Client: A tryptophan sits on a strand at the binding site of my target, a PilZ domain-containing protein from Rhodocyclales.

The target sequence is: MEHRLYRRRSIAISFRVYDDETGQFIGRIGDISKGGLLVYGPSRLPVDRLYRLRIDLPDDHGNPRSVKLIAKSMWSGRDTNPELFSTGFRLFELEKPDNSAALQALLSRFTVAFDEDDDH

My starting nanobody is: EVQLVESGGGVVQPGGSLRLSCAASGFIFILGRMYWYRQAAGIERELIASILGDDIPTYVDSVKGRFTISRDNSENTMYLQMNSLRAEDTGLYYCAKLKFNPYRPPTGDDDSYYWGQGTLVTVSS

Consultant: That is target W75, which meets the binder's CDR3 loop. Numbering is sequential along each chain. All structures, and all verdicts on binding, are computed rather than measured. Each trial modifies the incumbent, the best design so far.

Client: Assess whether I30N+P105R damages binding.

Consultant: It does; predicted binding suffers. Binder I30 rests against target I13 and F110, which asparagine only grazes. Binder R105 keeps target W75 and hydrogen-bonds to the R78 backbone, but approaches positively charged R44. The pose shifts, and either lost packing or repulsion could be responsible.

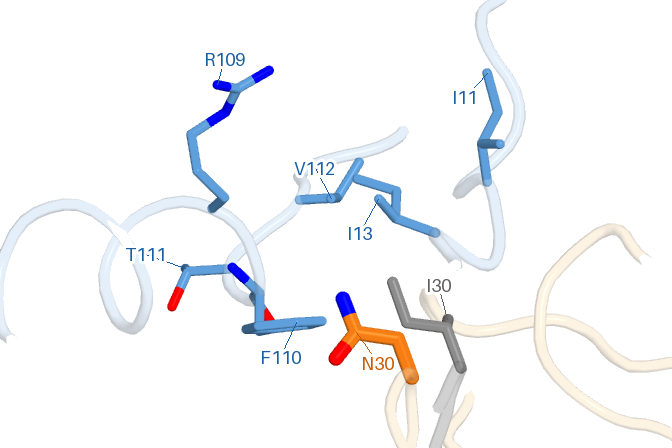
I30N near target I13 and F110, with the old side chain gray, the new orange and target residues blue. Here and below, any dashes link polar atoms that lie close in one sampled model; only those that persist from model to model count as bonds in the text.

Client: Is P105F+P106W an upgrade over the incumbent?

Consultant: No, it's a large predicted downgrade. Both prolines lie against target W75, and with the aromatics no reliable pose emerges. Perhaps the loop needs proline's rigidity or cannot fit so much bulk.

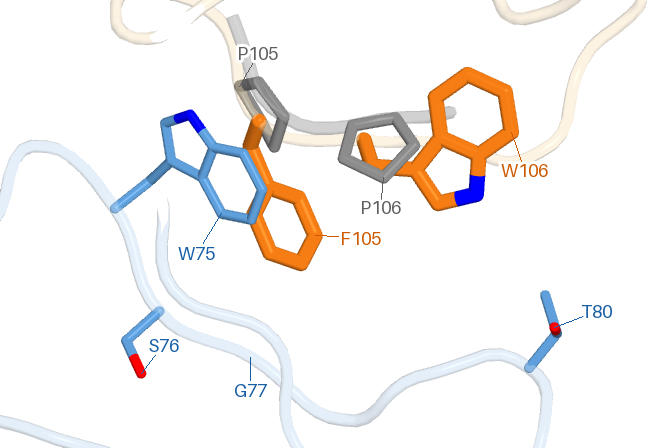
P105F+P106W near target W75 and G77.

Client: Tell me what L52I+D54E does to affinity.

Consultant: It leaves predicted affinity about unchanged. Binder position 52 still meets target Y40, while 54 trades a salt bridge with target R28 for contact with I13. That bridge looks dispensable.

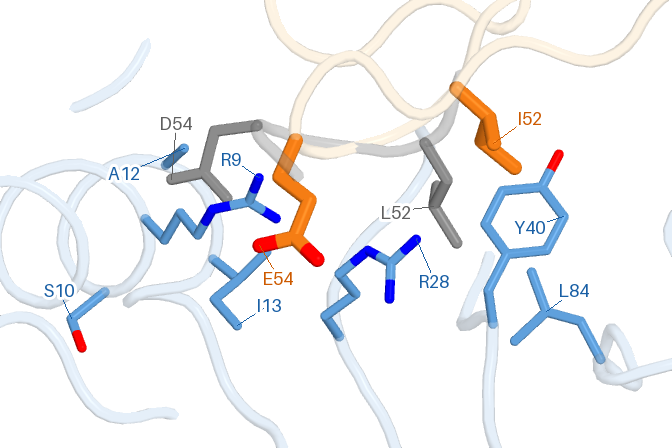
L52I+D54E near target I13, R28 and Y40.

Client: Does D54V+P102V damage binding?

Consultant: It doesn't; predicted binding improves, and this becomes the incumbent. Binder V102 keeps the contact with target G36 and the backbone hydrogen bond to W75, and adds packing against R90. That may outweigh position 54 losing target R28 and binder T58 losing target N81, though neither replacement is tested alone.

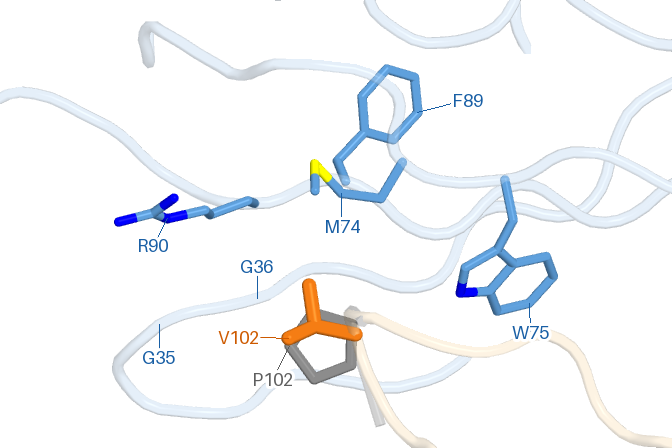
P102V near target G36, W75 and R90.

Client: Is F100M+R104G an upgrade?

Consultant: No, it's a predicted downgrade. Methionine stays against target G36, L37 and L38 but lacks the phenyl ring's contact with W75, and binder V102 and Y103 slip off target R90. Glycine preserves the backbone bond to target W75, though it may loosen the loop.

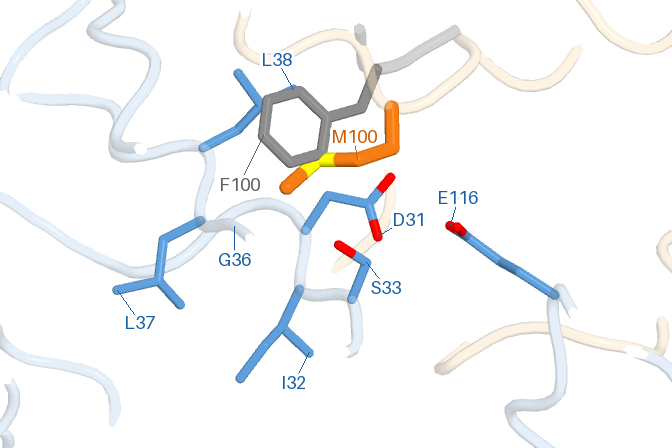
F100M near target D31, G36 and L38.

Client: What does L31F+Y103R do to affinity?

Consultant: It leaves modelled affinity much the same. Binder F31 retains most of leucine's neighbours but loses target F110. Binder R103 gives up tyrosine's packing on target M74 and R90 and brings like charges together. The contacts don't explain this tolerance.

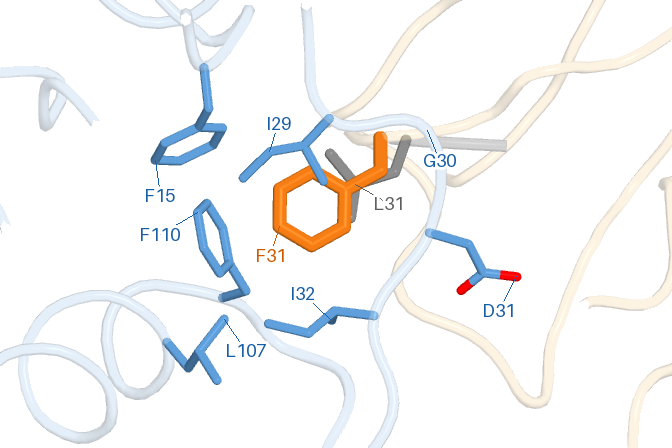
L31F near target F15, I32 and F110.

Client: Assess whether I30M+R33F+N101M damages binding.

Consultant: It does; predicted binding suffers badly, and the pose shifts. Binder M30 meets target F110, and binder M101 keeps its backbone bond to target W75. Phenylalanine at 33 still touches target Y40 but cannot form arginine's salt bridge with D79, a plausible cause among the three changes.

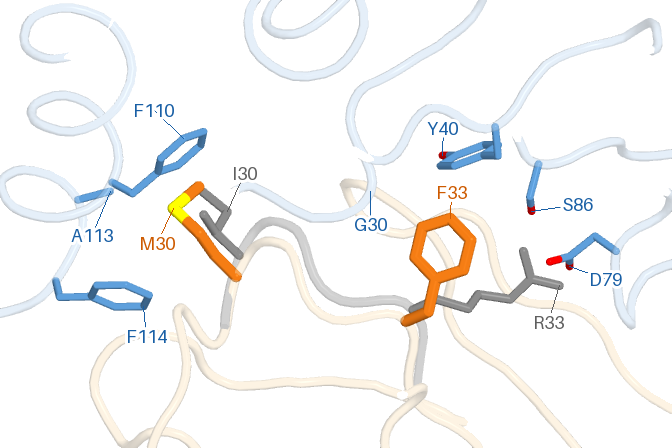
I30M+R33F near target Y40, D79 and F110.

Client: Is I30S+L31I+G108Y an upgrade?

Consultant: Yes, it's a predicted upgrade, and all three carry forward. Where glycine has no lasting contact, binder Y108 hydrogen-bonds to target D79 and leans on T80. Binder I31 exchanges target I29 for D31, while position 30 still just brushes target F110. Binder I56 and T58 also gain contacts, so the credit can't be assigned.

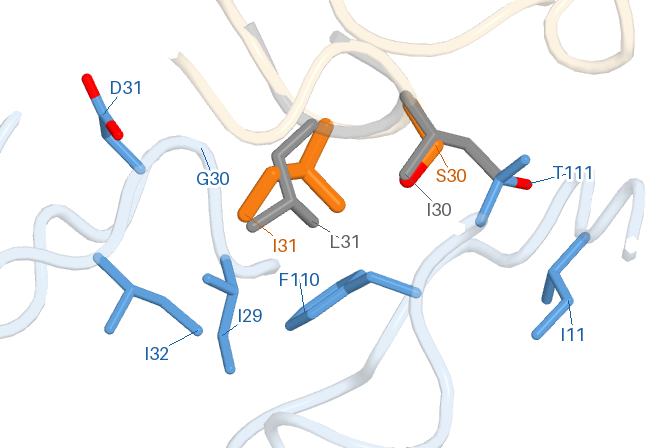
I30S+L31I near target D31, I32 and F110.

Client: Tell me what K97N+Y108H does to affinity.

Consultant: It lowers predicted affinity. Short, neutral asparagine loses lysine's salt bridge to target D31, and histidine loses tyrosine's hold on target D79 and T80. Packing by binder I31 and R33 thins too.

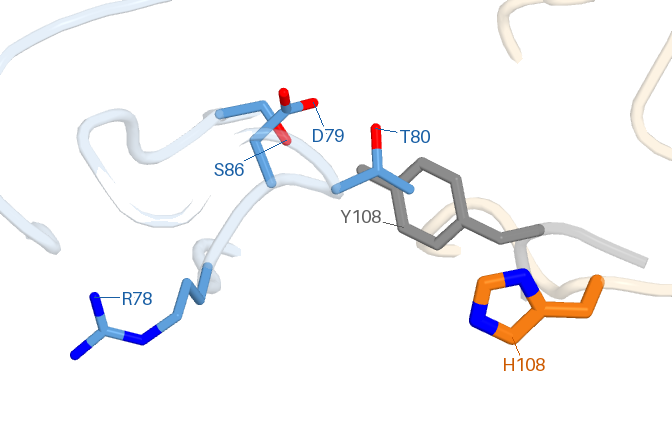
Y108H near target D79 and T80.

Client: Does P57I+T58H damage binding?

Consultant: It doesn't; computed binding improves, giving a new incumbent. In CDR2, binder I57 only skims target N81, but binder H58 covers target N81 and P82, where threonine reaches just N81. A ring may suit that loop. Elsewhere, binder Y35 gains a hydrogen bond to target D79, and binder L47 and I56 reach target T80 and L84, respectively.

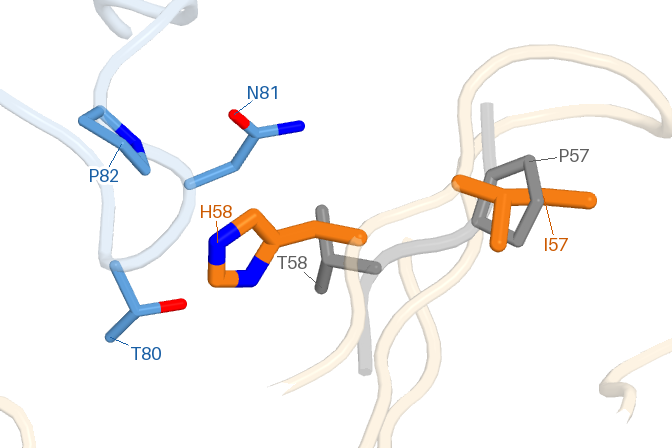
P57I+T58H near target N81 and P82.

Client: Is V102W+P105N+Y113R an upgrade?

Consultant: No, it's a modelled downgrade. Binder W102 swaps target F89 for M74, while binder Y103 loses target M74 and R90, suggesting crowding. Binder N105 stays on target W75, but position 113 loses its faint touch on target T80, and binder Y35 its hydrogen bond.

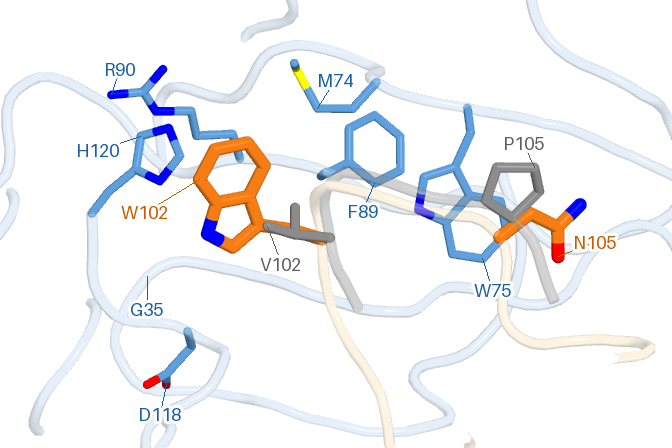
V102W+P105N near target M74, W75 and R90.

Client: What does V102P+Y108E do to affinity?

Consultant: It lowers expected affinity. Restoring proline keeps the backbone bond to target W75 but gives up F89 and R90, consistent with valine helping earlier. Glutamate finds no stable partner, possibly because target D79 repels it.

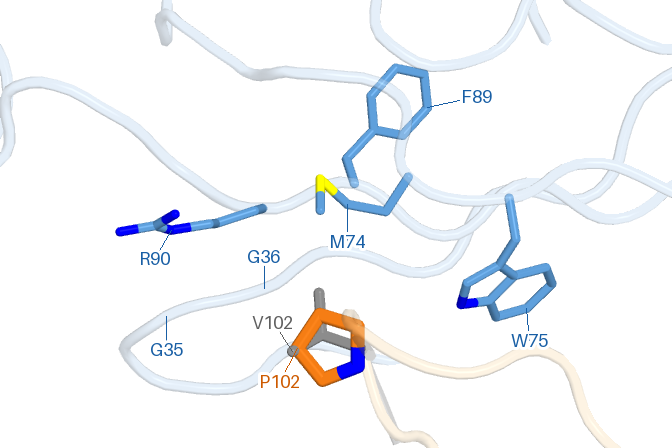
V102P near target W75, F89 and R90.

Client: Assess whether I56L+F100N damages binding.

Consultant: It does; predicted binding suffers. Binder L56 keeps target R28 but loses L84. Small, polar asparagine at 100 retains only target D31 and L38 from phenylalanine's broad footprint. Together with the methionine trial, this suggests that the patch prefers an aromatic ring.

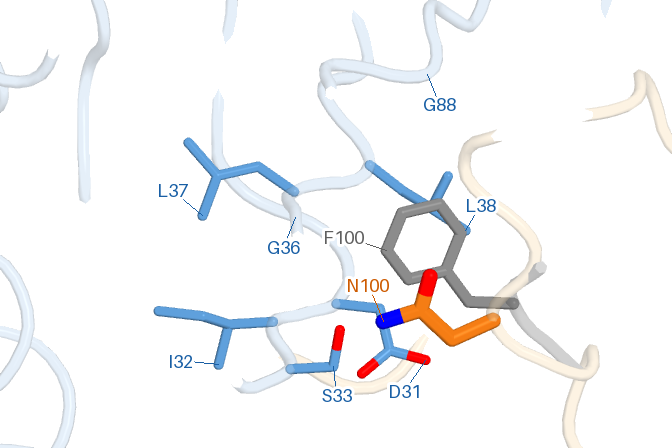
F100N near target D31, G36 and L38.

Client: Is I28Y+H58Y+K97H an upgrade?

Consultant: No, it's a steep predicted downgrade. Binder Y28 keeps target F110 but trades V112 for I32 and L107, while binder Y58 preserves histidine's contacts. Histidine at 97, usually uncharged, loses the salt bridge to target D31. That loss is again a suspect, though bulk at 28 may contribute.

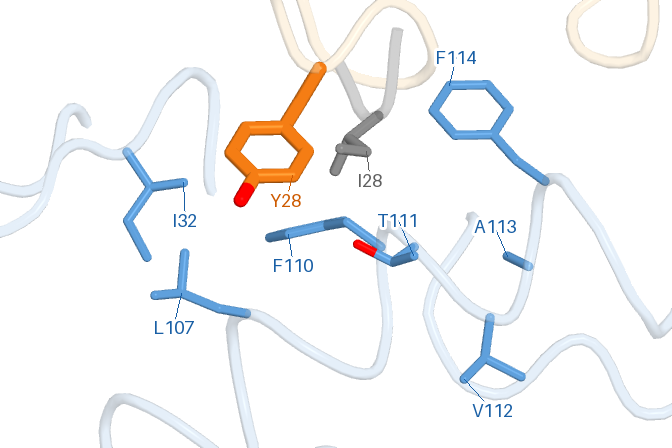
I28Y near target I32, L107 and F110.

Client: Tell me what F29Y+Y103A+Y108H does to affinity.

Consultant: It leaves computed affinity roughly unchanged. Binder Y29 grazes target V112, alanine sheds the packing on target M74 and R90, and histidine keeps target T80 without bonding to D79. Neither original tyrosine seems essential, which points toward K97N as the trouble in K97N+Y108H.

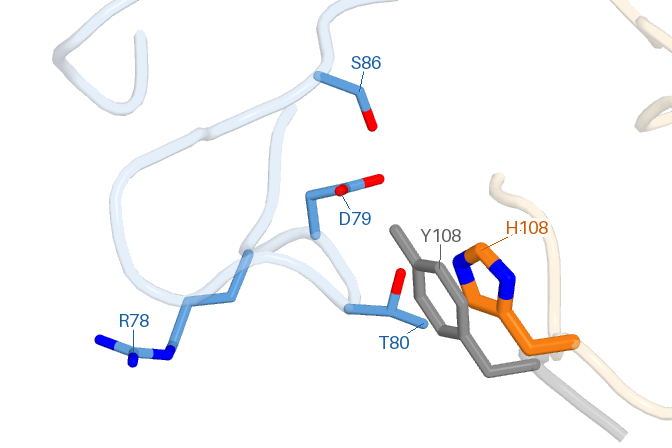
Y108H near target R78, D79 and T80.

Client: Does I57T+P105M damage binding?

Consultant: It doesn't; predicted binding is stable. Threonine skims target N81 as isoleucine does, and methionine takes over proline's contact with target W75. Binder position 105 apparently doesn't require proline.

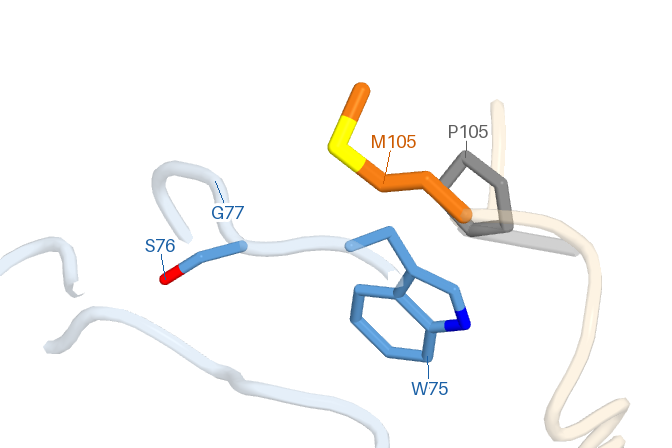
P105M near target W75, S76 and G77.

Client: Is F29L+R104S an upgrade?

Consultant: No, it's a sideways move in the predictions, so the incumbent stays. Binder position 29 goes from no lasting contact to brushing target F110. Serine keeps arginine's bond to target W75, as expected of a backbone interaction.

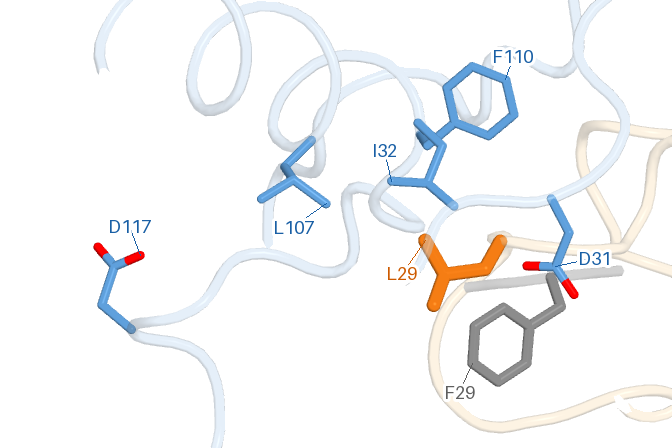
F29L near target I32 and F110.

Client: Which design comes out best?

Consultant: The one carrying I30S+L31I+D54V+P57I+T58H+P102V+G108Y, which is predicted to bind far better than the start.

Its sequence is: EVQLVESGGGVVQPGGSLRLSCAASGFIFSIGRMYWYRQAAGIERELIASILGVDIIHYVDSVKGRFTISRDNSENTMYLQMNSLRAEDTGLYYCAKLKFNVYRPPTYDDDSYYWGQGTLVTVSS

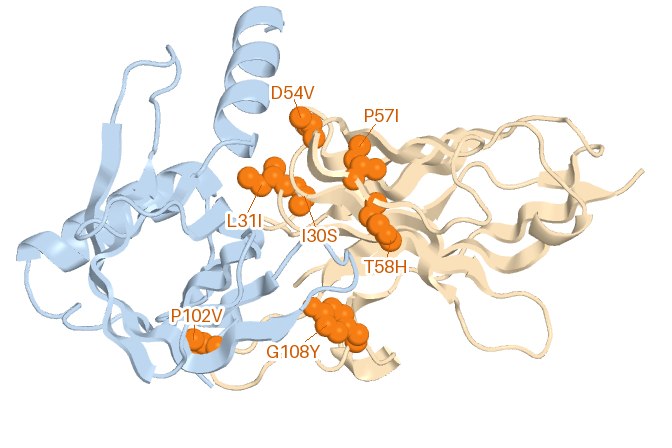
The final complex, with the target pale blue, the binder pale orange and side chains that differ from the start as orange spheres.

Client: What does this target want from a binder?

Consultant: The predictions favor a CDR3 whose backbone at 101, 102 and 104 bonds to target W75, with phenylalanine at 100 and a compact hydrophobic residue such as valine at 102. They favor positive charges at binder 33 and 97, facing target D79 and D31, respectively. Rings at binder 58 and 108 appear to suit the target loop from D79 to P82, and aliphatic residues at binder 28 and 31 cover target F110.

Binder positions 29, 57, 103 and 104 look tolerant. The predictions argue against removing the charge at 33 or 97, shrinking 100, putting an acid at 108, or placing large aromatics at 102 or at 105 and 106 together. Because every trial combines replacements, each of these preferences remains an inference.